# Mutations in a nanobody designed against a DUF2835 domain-containing protein

Target, a DUF2835 domain-containing protein from Gammaproteobacteria: MSENEYHFSLNLSAAEYMQYYQGSAQSVVVTTYQGLRVKFPASALRPYVSEGGVHGQFVLLTDANNKMRDLRRI

Starting binder, a 125-residue nanobody (VHH): QVQLVESGGGSVQAGGSLRLSCAASGQTFSIKMLGWFRQAPGKEREGVAALRTSDGKTYYADSVKGRFTVSLDNAKNTVYLQMNSLKPEDTALYYCAADPYVVLSVFDPSLWEYWGQGTQVTVSA

Modelled complex:
């Protein structure tokens, strides 16, 4: 099995992003372009946070055990 | 909400076997990931095995591959951990966990929403 790629877009306002800071797990759930609902640590988005929130198209790379290897904005 | 209840823990000699069970109740239709974690005294909780409910894909920590098997009985909403060839280093409190989403970084305990109370496994030399 090759490594997994998860493609999704985010358009979170600053208020929406702050809701993840209030969660005990501090995780983000996204829907991939194929419709899969996946969960990963919110800290992975930190490099992409701005005054307007978190915006863009992203690819998340994992190994075969879904261990996250990288998150990139395209 | 989801409730998880573990059972099957106990004491066993090295080389022996145990089967842990975790019965799930409540809004179980929403569960997308089920898993087992363990915590030995003075150590952090670590992932052991996990199962994705949609297709039955399994995940194992390297330390247990070939010895432990995770499985799910959908009719009973019960996940099992079959532990064979047990070693003293497997001694720990074992926790069942569940999540309504597909968890990336599957063995990061901070990503899992629902947890059981734990069941003790003790392996004597």
């Amino acid at each position: 099995m090759s490594e997994n790629e998860y493609h999704f877009s985010l358009n979170l306002s600053a208020a929406e992003y702050m809701q993840y800071y209030q969660g005990s797990a501090q995780s983000v759930v996204v829907t991939t372009y194929q419709g899969l609902r996946v969960k990963f640590p919110a800290s992975a988005l930190r490099p992409y946070v701005s005054e307007g929130g978190v915006h863009g198209q992203f690819v998340l790379l994992t190994d075969a055990n879904n261990k996250m290897r990288d998150l990139r904005r395209i | 909400q989801v409730q998880l209840v573990e059972s099957g823990g106990g004491s066993v000699q090295a080389g022996g076997s145990l089967r842990l069970s975790c019965a799930a109740s409540g809004q179980t239709f929403s569960i997308k990931m089920l898993g087992w974690f363990r915590q030995a005294p003075g150590k952090e909780r670590e992932g052991v095995a996990a199962l994705r409910t949609s297709d039955g894909k399994t995940y194992y920590a390297d330390s247990v591959k070939g010895r432990f098997t995770v499985s799910l009985d959908n009719a009973k909403n019960t996940v099992y951990l079959q532990m064979n060839s047990l070693k003293p280093e497997d001694t720990a409190l074992y926790y069942c966990a569940a999540d309504p989403y597909v968890v990336l970084s599957v063995f990061d305990p901070s990503l899992w929403e629902y947890w059981g109370q734990g069941t003790q496994v003790t392996v004597s030399a």

Residues are numbered sequentially along each chain, without an antibody numbering scheme. All structures and effects on binding were computed rather than measured, and are best read as plausible estimates.

The site comprised a target strand running from Leu36 to Phe40, nearby strand residues including Tyr6, Val29 and Leu60, and a loop from Ala64 to Met68. The starting binder engaged it mainly through CDR3, where Val102 and Leu104 formed backbone hydrogen bonds along the strand and Asp99 formed a salt bridge with target Lys39.

Each design was compared with the parent sequence, the best one up to that point. All mutations were in the binder, and the partners named for them belong to the target.

## 1. Positions 52, 108 and 111

The first design changed Arg52 to Met, Asp108 to Arg and Leu111 to Gln. Arg52, in CDR2, had no stable contact. In CDR3, Asp108 grazed target Pro41, while Leu111 lay against Phe40 and Pro41 and hydrogen-bonded to Lys39 through its backbone.

The combination was predicted to be roughly neutral for binding and was not retained. Met52 made no stable contact, Arg108 packed against Pro41, and Gln111 kept the hydrogen bond and Pro41 contact but lost Phe40. Small gains and losses may have cancelled.

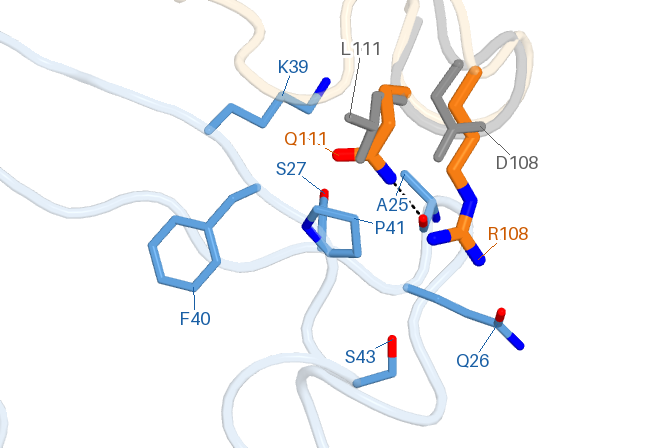
Leu111 to Gln and Asp108 to Arg near target Lys39, Phe40 and Pro41, with old side chains in gray, new ones in orange and target residues in blue. Dashes in these pictures mark polar contacts in a single prediction; the description keeps to bonds found in a majority of the models.

## 2. Positions 52, 104 and 105

The mutations were Arg52 to Val, Leu104 to Phe and Ser105 to Lys. Arg52 lacked a steady partner, but Leu104 sat among target Tyr6, Val38, Lys39, Phe40, Leu60 and Asn66, and Ser105 shared a backbone hydrogen bond with Asn66.

This variant was expected to bind less strongly than the parent sequence. No reliable pose emerged. A rigid aromatic ring may have crowded the space that leucine occupied, although the other mutations could also have contributed.

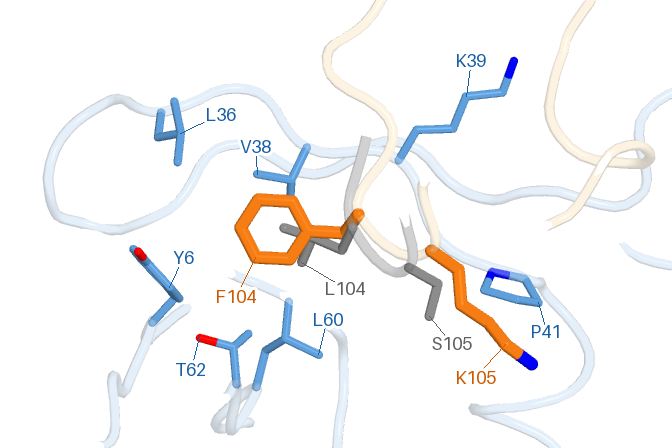
Leu104 to Phe and Ser105 to Lys, with target Tyr6, Val38, Lys39 and Leu60.

## 3. Positions 101, 104 and 108

This design combined Tyr101 to Asn, Leu104 to Arg and Asp108 to Leu. Tyr101 had rested on target Val29, Arg37 and Lys39, Leu104 in its largely hydrophobic pocket, and Asp108 at the edge of Pro41.

With these mutations, predicted engagement with the target was impaired, and the binder could not be placed with confidence. Asparagine offers much less packing surface than tyrosine, and arginine would bring a charge among nonpolar residues. Either could have been costly.

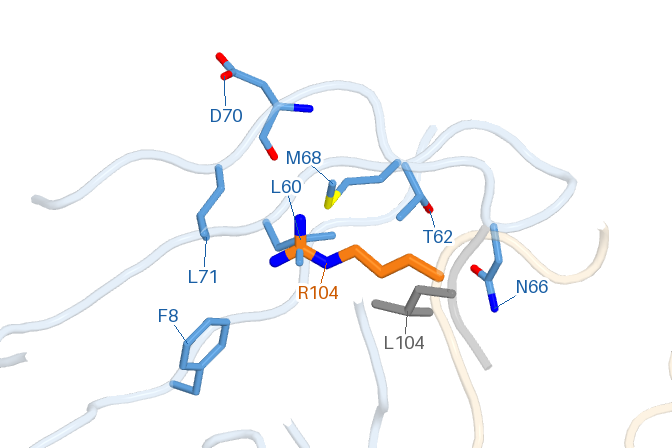
Leu104 to Arg laid onto the parent pose, near target Phe8, Leu60, Thr62 and Met68.

## 4. Positions 102, 103 and 104

Three consecutive residues were changed: Val102 to Thr, Val103 to His and Leu104 to Phe. Val102 had paired with the backbone of target Arg37 and Lys39 and touched Val38. Val103 only brushed Lys39 and Asn66, and Leu104 occupied the pocket.

Relative to the parent sequence, computed binding was weaker. The pose was uncertain, so the cause was unresolved. Phe104 had now appeared in two weaker designs, but never alone.

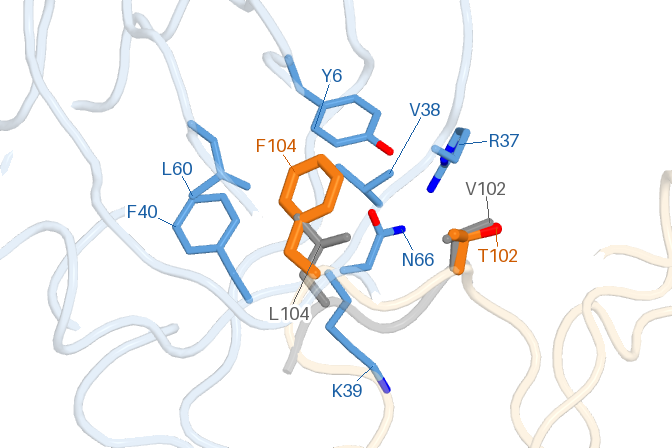
Leu104 to Phe and Val102 to Thr beside target Tyr6, Arg37, Val38, Lys39 and Phe40.

## 5. Position 55

The only mutation was Asp55 to Leu, at a CDR2 position with no persistent target contact.

Introduced into this binder, it was a predicted improvement for binding, and the design became the parent sequence. Leu55 made no persistent contact either, although binder Tyr59 gained packing against target Ala64. The contacts did not clearly explain the benefit, which may have been indirect.

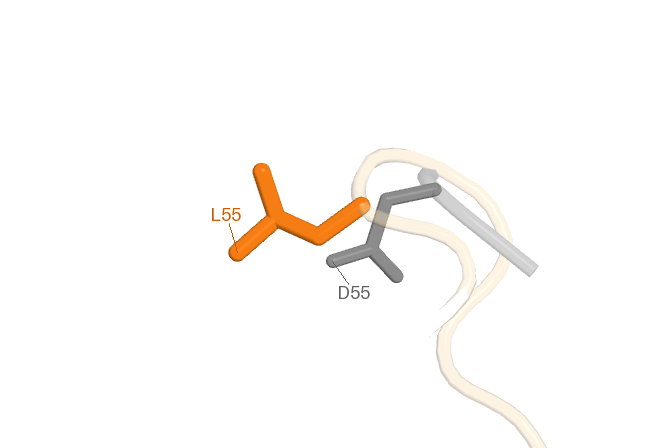
Asp55 to Leu, with no target residue close enough to be drawn.

## 6. Positions 101, 104 and 113

Next came Tyr101 to Trp, Leu104 to Asp and Glu113 to Asp. Tyr101 had covered target Val29, Arg37 and Lys39, Leu104 had reached Phe40 and Leu60, and Glu113 had no regular partner.

Against the parent sequence, this design lost on predicted binding by a wide margin, and it had no dependable pose. Burying a carboxylate in a hydrophobic pocket is generally expensive, which made Asp104 a plausible, though unproven, cause.

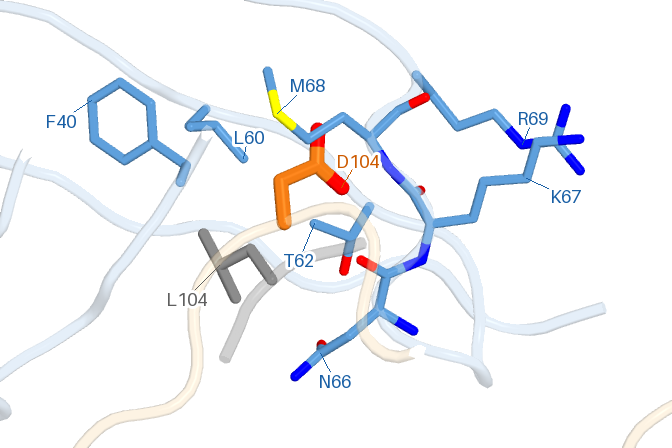
Leu104 to Asp laid onto the parent pose, near target Phe40, Leu60, Thr62 and Met68.

## 7. Positions 59, 101 and 103

The mutations were Tyr59 to Phe, Tyr101 to Gln and Val103 to Asn. Tyr59 had packed along target Ala64, Asn65 and Asn66 and hydrogen-bonded to Asn66. Tyr101 lay over Val29, Arg37 and Lys39, and Val103 made only marginal contacts.

The set was predicted to be strongly unfavorable for binding. No trustworthy pose was obtained. Removing a hydroxyl at 59 and a ring at 101 may have weakened two parts of the interface at once.

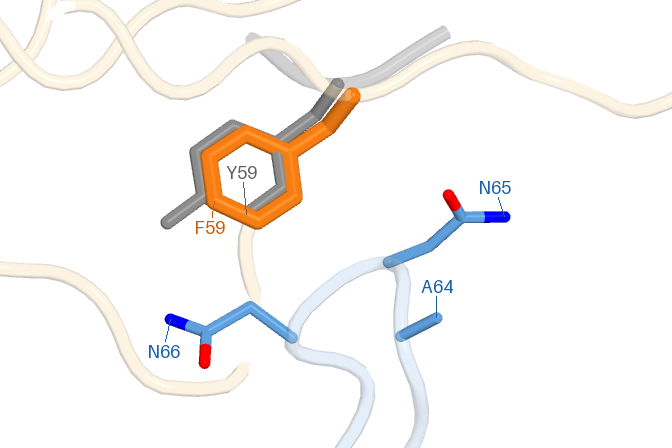
Tyr59 to Phe beside target Ala64, Asn65 and Asn66.

## 8. Positions 59, 105 and 107

This design introduced Tyr59 to Leu, Ser105 to Val and Phe107 to Trp. Tyr59 and the backbone of Ser105 had both hydrogen-bonded to target Asn66, whereas Phe107 had no steady contact.

The variant was modelled as binding less strongly, with its placement unresolved. Leucine cannot form a side-chain hydrogen bond, and the branched valine might have disturbed the backbone at 105, so the hold on the target loop may have suffered.

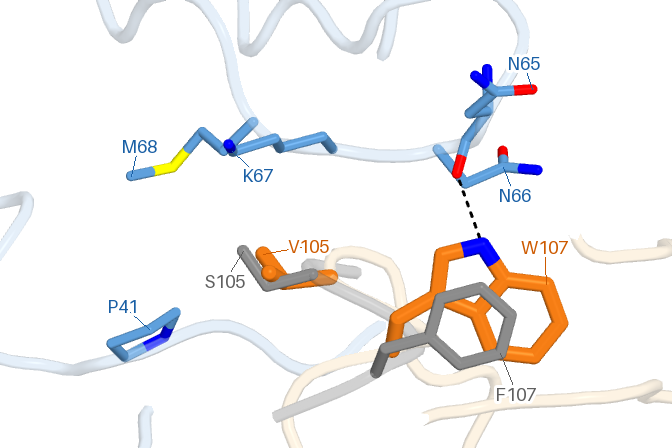
Ser105 to Val and Phe107 to Trp near target Pro41, Asn65, Asn66 and Lys67.

## 9. Position 111

Leu111 to Lys was tested alone. The leucine had contacted target Phe40 and Pro41, with a backbone hydrogen bond to Lys39.

With this mutation, engagement was expected to be severely impaired, and no confident pose was found. Since uncharged Gln111 had been tolerated in design 1, polarity alone was an unlikely explanation. A positive charge near target Lys39 may have been the difficulty.

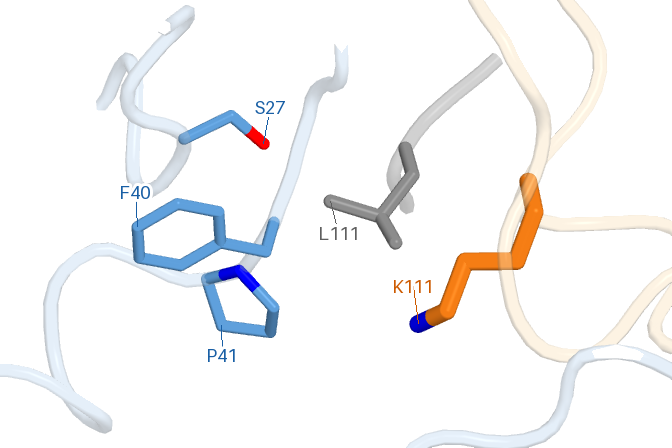
Leu111 to Lys near target Ser27, Phe40 and Pro41.

## 10. Positions 52, 104 and 111

The changes were Arg52 to Met, Leu104 to Thr and Leu111 to Glu. In this parent sequence, Arg52 lightly touched target Tyr6 and Leu36, Leu104 occupied the pocket, and Leu111 adjoined Phe40 and Pro41.

Compared with the parent sequence, predicted binding was much weaker. The pose was again indeterminate. Threonine may have underfilled the pocket, and glutamate placed a charge beside nonpolar residues, but these effects could not be separated.

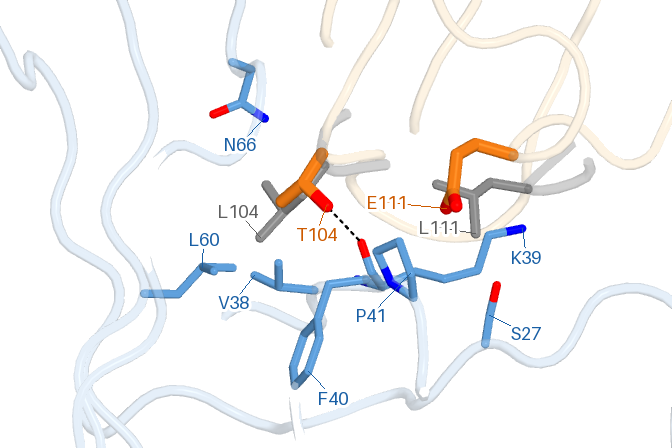
Leu104 to Thr and Leu111 to Glu, with target Val38, Lys39, Phe40, Pro41 and Leu60.

## 11. Positions 32, 52 and 111

This design combined Lys32 to Glu, Arg52 to Leu and Leu111 to Gln. Lys32, in CDR1, had no stable contact. Arg52 skimmed target Tyr6 and Leu36, and Leu111 touched Lys39, Phe40 and Pro41.

Together, the mutations were a large predicted improvement for binding, and all three were carried forward. The pose shifted. Glu32 packed against target Leu36 and Arg37, forming a salt bridge with Arg37 and a hydrogen bond to its backbone. Leu52 and Leu55 both met Leu36, while Gln111 had no steady contact. Binder Val106 gained a backbone hydrogen bond to target Asn65, although binder Tyr59 and Tyr60 lost their contacts with that residue, and the Asp99 salt bridge disappeared.

Replacing two positive side chains near target Leu36 and Arg37 with an acid and a hydrophobe plausibly improved the chemical match. No mutation could be credited individually.

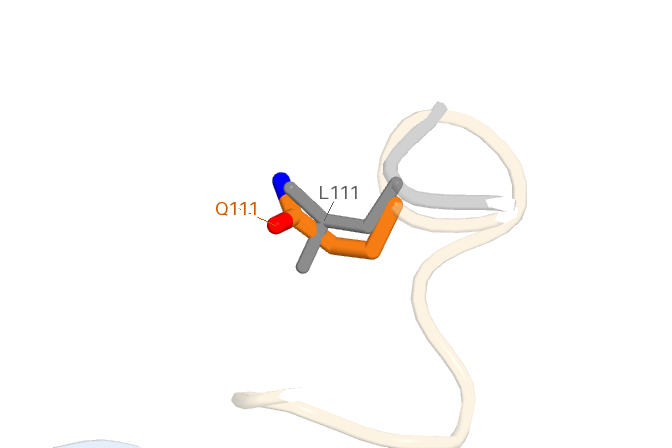
Leu111 to Gln, with the previous binder laid onto the new pose and no target residue close enough to be drawn.

## 12. Positions 59, 101 and 103

The mutations were Tyr59 to Lys, Tyr101 to Phe and Val103 to Lys. Tyr59 now rested on target Asn66, Tyr101 remained on Val29, Arg37 and Lys39, and the backbone of Val103 hydrogen-bonded to Asn66.

Against the parent sequence, the design lost heavily on computed binding and yielded no reliable pose. Two added lysines may have been poorly suited to a site bearing Arg37, Lys39 and Lys67. The effect of removing the Tyr101 hydroxyl remained unknown.

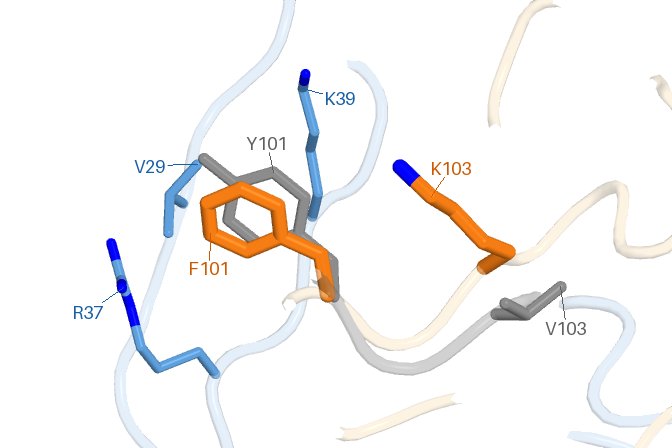
Tyr101 to Phe and Val103 to Lys near target Val29, Arg37 and Lys39.

## 13. Positions 53, 102 and 112

This design introduced Thr53 to Val, Val102 to Ile and Trp112 to Tyr. Only Val102 had steady contacts, packing against target Tyr6, Leu36 and Val38 and pairing with the backbone of Arg37.

The combination was predicted to be favorable for binding and became the parent sequence. Ile102 added packing against Arg37 and a backbone hydrogen bond to Lys39, while Val53 and Tyr112 had no stable partners. Binder Asp99 regained its salt bridge, Tyr59 returned to target Asn65, and Leu104 reached Met68, although Glu32 lost its packing and its hydrogen bond to the Arg37 backbone. Isoleucine keeps the strand-favoring β-branch of valine and adds a carbon, which may have improved the fit, but it was not tested alone.

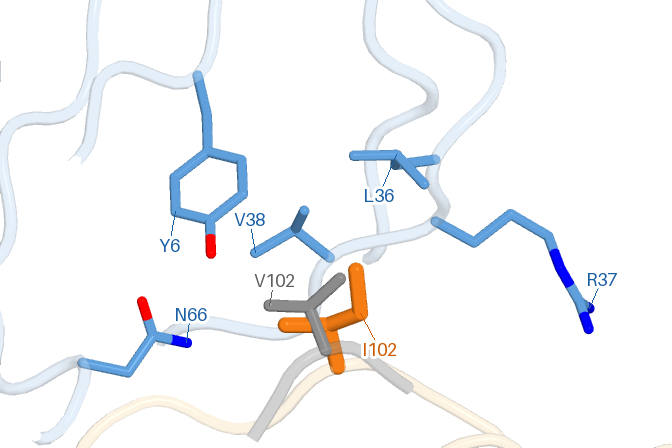
Val102 to Ile among target Tyr6, Leu36, Arg37 and Val38.

## 14. Position 103

Val103 to His was the sole mutation. The valine had engaged target Asn66 through a backbone hydrogen bond.

The variant was predicted to bind far less strongly. His103 kept that bond, but binder Asp99 lost its salt bridge, and Ser105 lost both its hydrogen bond to Asn66 and its packing against Lys67. The valine may therefore have served to hold CDR3 in shape, a role the bulkier, unbranched histidine filled poorly.

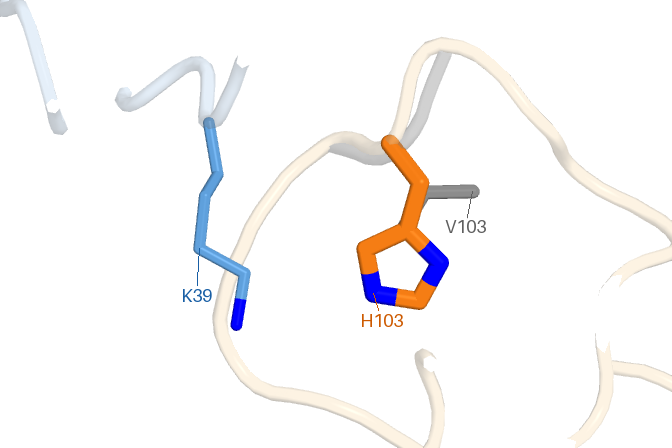
Val103 to His near target Lys39.

## 15. Position 106

Val106 to Thr replaced one methyl group with a hydroxyl. The valine had packed against target Asn65 and formed a backbone hydrogen bond with it.

With this change, modelled engagement was greatly impaired. Thr106 hydrogen-bonded to the backbone of Asn66 instead, and both Asn65 contacts disappeared. Binder Val103 lost its bond to Asn66, and Leu104 exchanged target Met68 for Tyr6. The hydroxyl may have drawn CDR3 into a less favorable arrangement despite the similar side-chain shape.

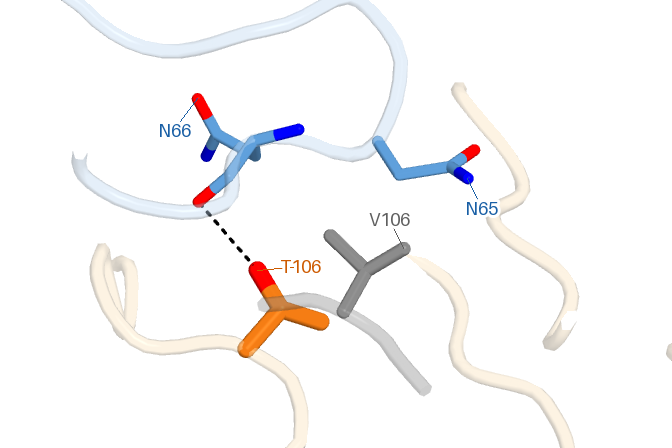
Val106 to Thr beside target Asn65 and Asn66.

## 16. Positions 55, 102 and 112

The mutations were Leu55 to Ser, Ile102 to Val and Tyr112 to Trp, the last two being reversions. Leu55 had touched target Leu36, Ile102 had packed against Tyr6 and paired with the strand, and Tyr112 had no steady contact.

Relative to the parent sequence, expected binding was weaker. Ser55 made no stable contact, Val102 lost the Arg37 packing and Lys39 hydrogen bond, and the Asp99 salt bridge was lost. New hydrogen bonds from binder Ser30 and Glu32 to target Arg37 apparently did not compensate. The result was consistent with a preference for the larger hydrophobes at 55 and 102.

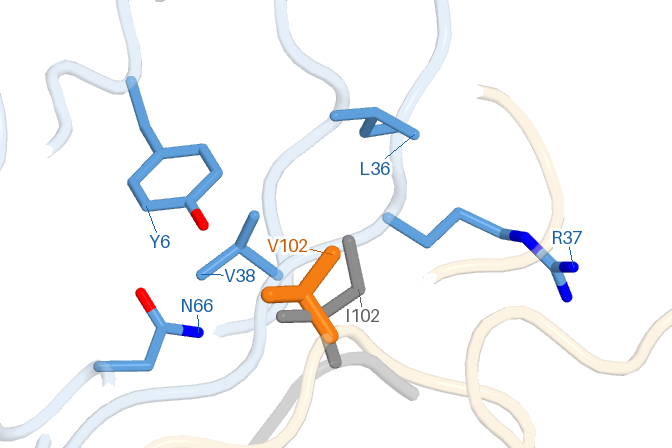
Ile102 to Val among target Tyr6, Leu36, Arg37 and Val38.

## 17. Positions 99, 101 and 102

This design combined Asp99 to Gln, Tyr101 to Met and Ile102 to Leu. Asp99 had formed the salt bridge with target Lys39, Tyr101 had covered Val29, Arg37 and Lys39, and Ile102 had contacted Tyr6 and Leu36 through Lys39.

Introduced together, the mutations were a major setback for predicted binding. Gln99 had no steady contact, although Met101 kept all three packing partners. Leu102 lost its packing against Leu36 and Arg37 and its hydrogen bond to Lys39, and binder Gln111 also lost a backbone bond to Lys39. Loss of the charge pair and of β-branching may both have loosened the hold on this strand.

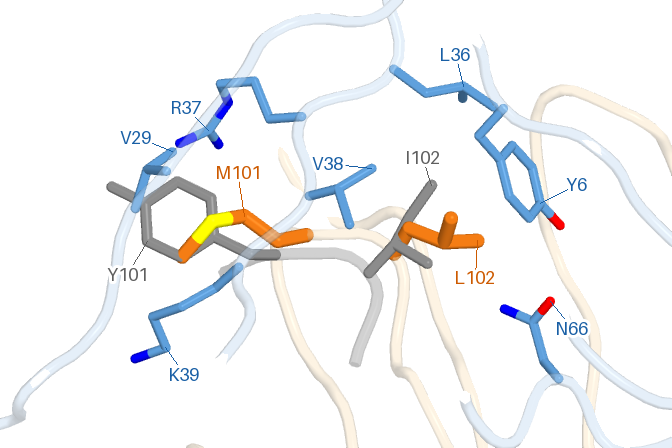
Ile102 to Leu and Tyr101 to Met, with target Tyr6, Val29, Leu36, Arg37, Val38 and Lys39.

## Final design and features favored by the predictions

The best sequence overall was design 13: QVQLVESGGGSVQAGGSLRLSCAASGQTFSIEMLGWFRQAPGKEREGVAALLVSLGKTYYADSVKGRFTVSLDNAKNTVYLQMNSLKPEDTALYYCAADPYIVLSVFDPSQYEYWGQGTQVTVSA

It carried Lys32 to Glu, Arg52 to Leu, Thr53 to Val, Asp55 to Leu, Val102 to Ile, Leu111 to Gln and Trp112 to Tyr. Its interface was modelled with confidence, and its predicted binding was far stronger than that of the starting binder.

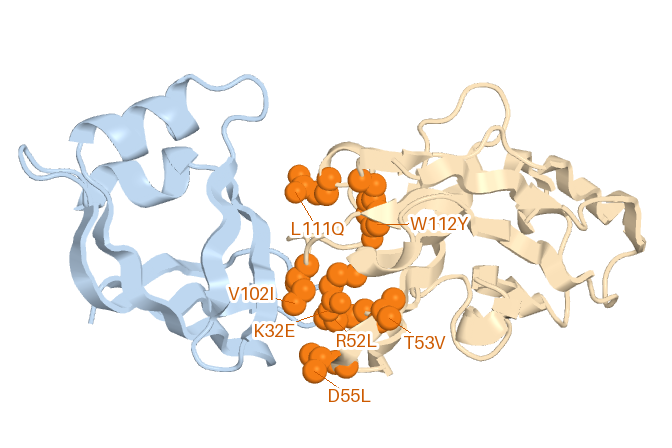
The final complex, with the target in pale blue, the binder in pale orange and side chains that differ from the start as orange spheres.

The predictions favored a CDR3 that paired with both the target strand at Arg37 to Lys39 and the loop at Asn65 and Asn66. On the strand side, the preferred binder had an acid at 99 for target Lys39, tyrosine at 101 over Val29, Arg37 and Lys39, and β-branched isoleucine at 102 against Tyr6, Leu36 and Val38. Leucine at 104 packed against target Phe40, Leu60 and Met68. Every design replacing it fared worse, although each carried other mutations.

On the loop side, binder residues 103, 105 and 106 supplied backbone hydrogen bonds, supported by packing from Tyr59 and Phe107. Single mutations argued for keeping the small, nonpolar valines at 103 and 106. At the periphery, the predictions favored leucine over aspartate at 55, near target Leu36, and an uncharged residue at 111. Glu32 and Leu52 accompanied the largest gain, although neither was among the principal final contacts.

The clearest changes to avoid were histidine at 103, threonine at 106 and lysine at 111, each of which sharply weakened predicted binding on its own. Combined mutations also argued, less directly, against charged, polar or aromatic side chains at 104 and against added lysines facing this basic site.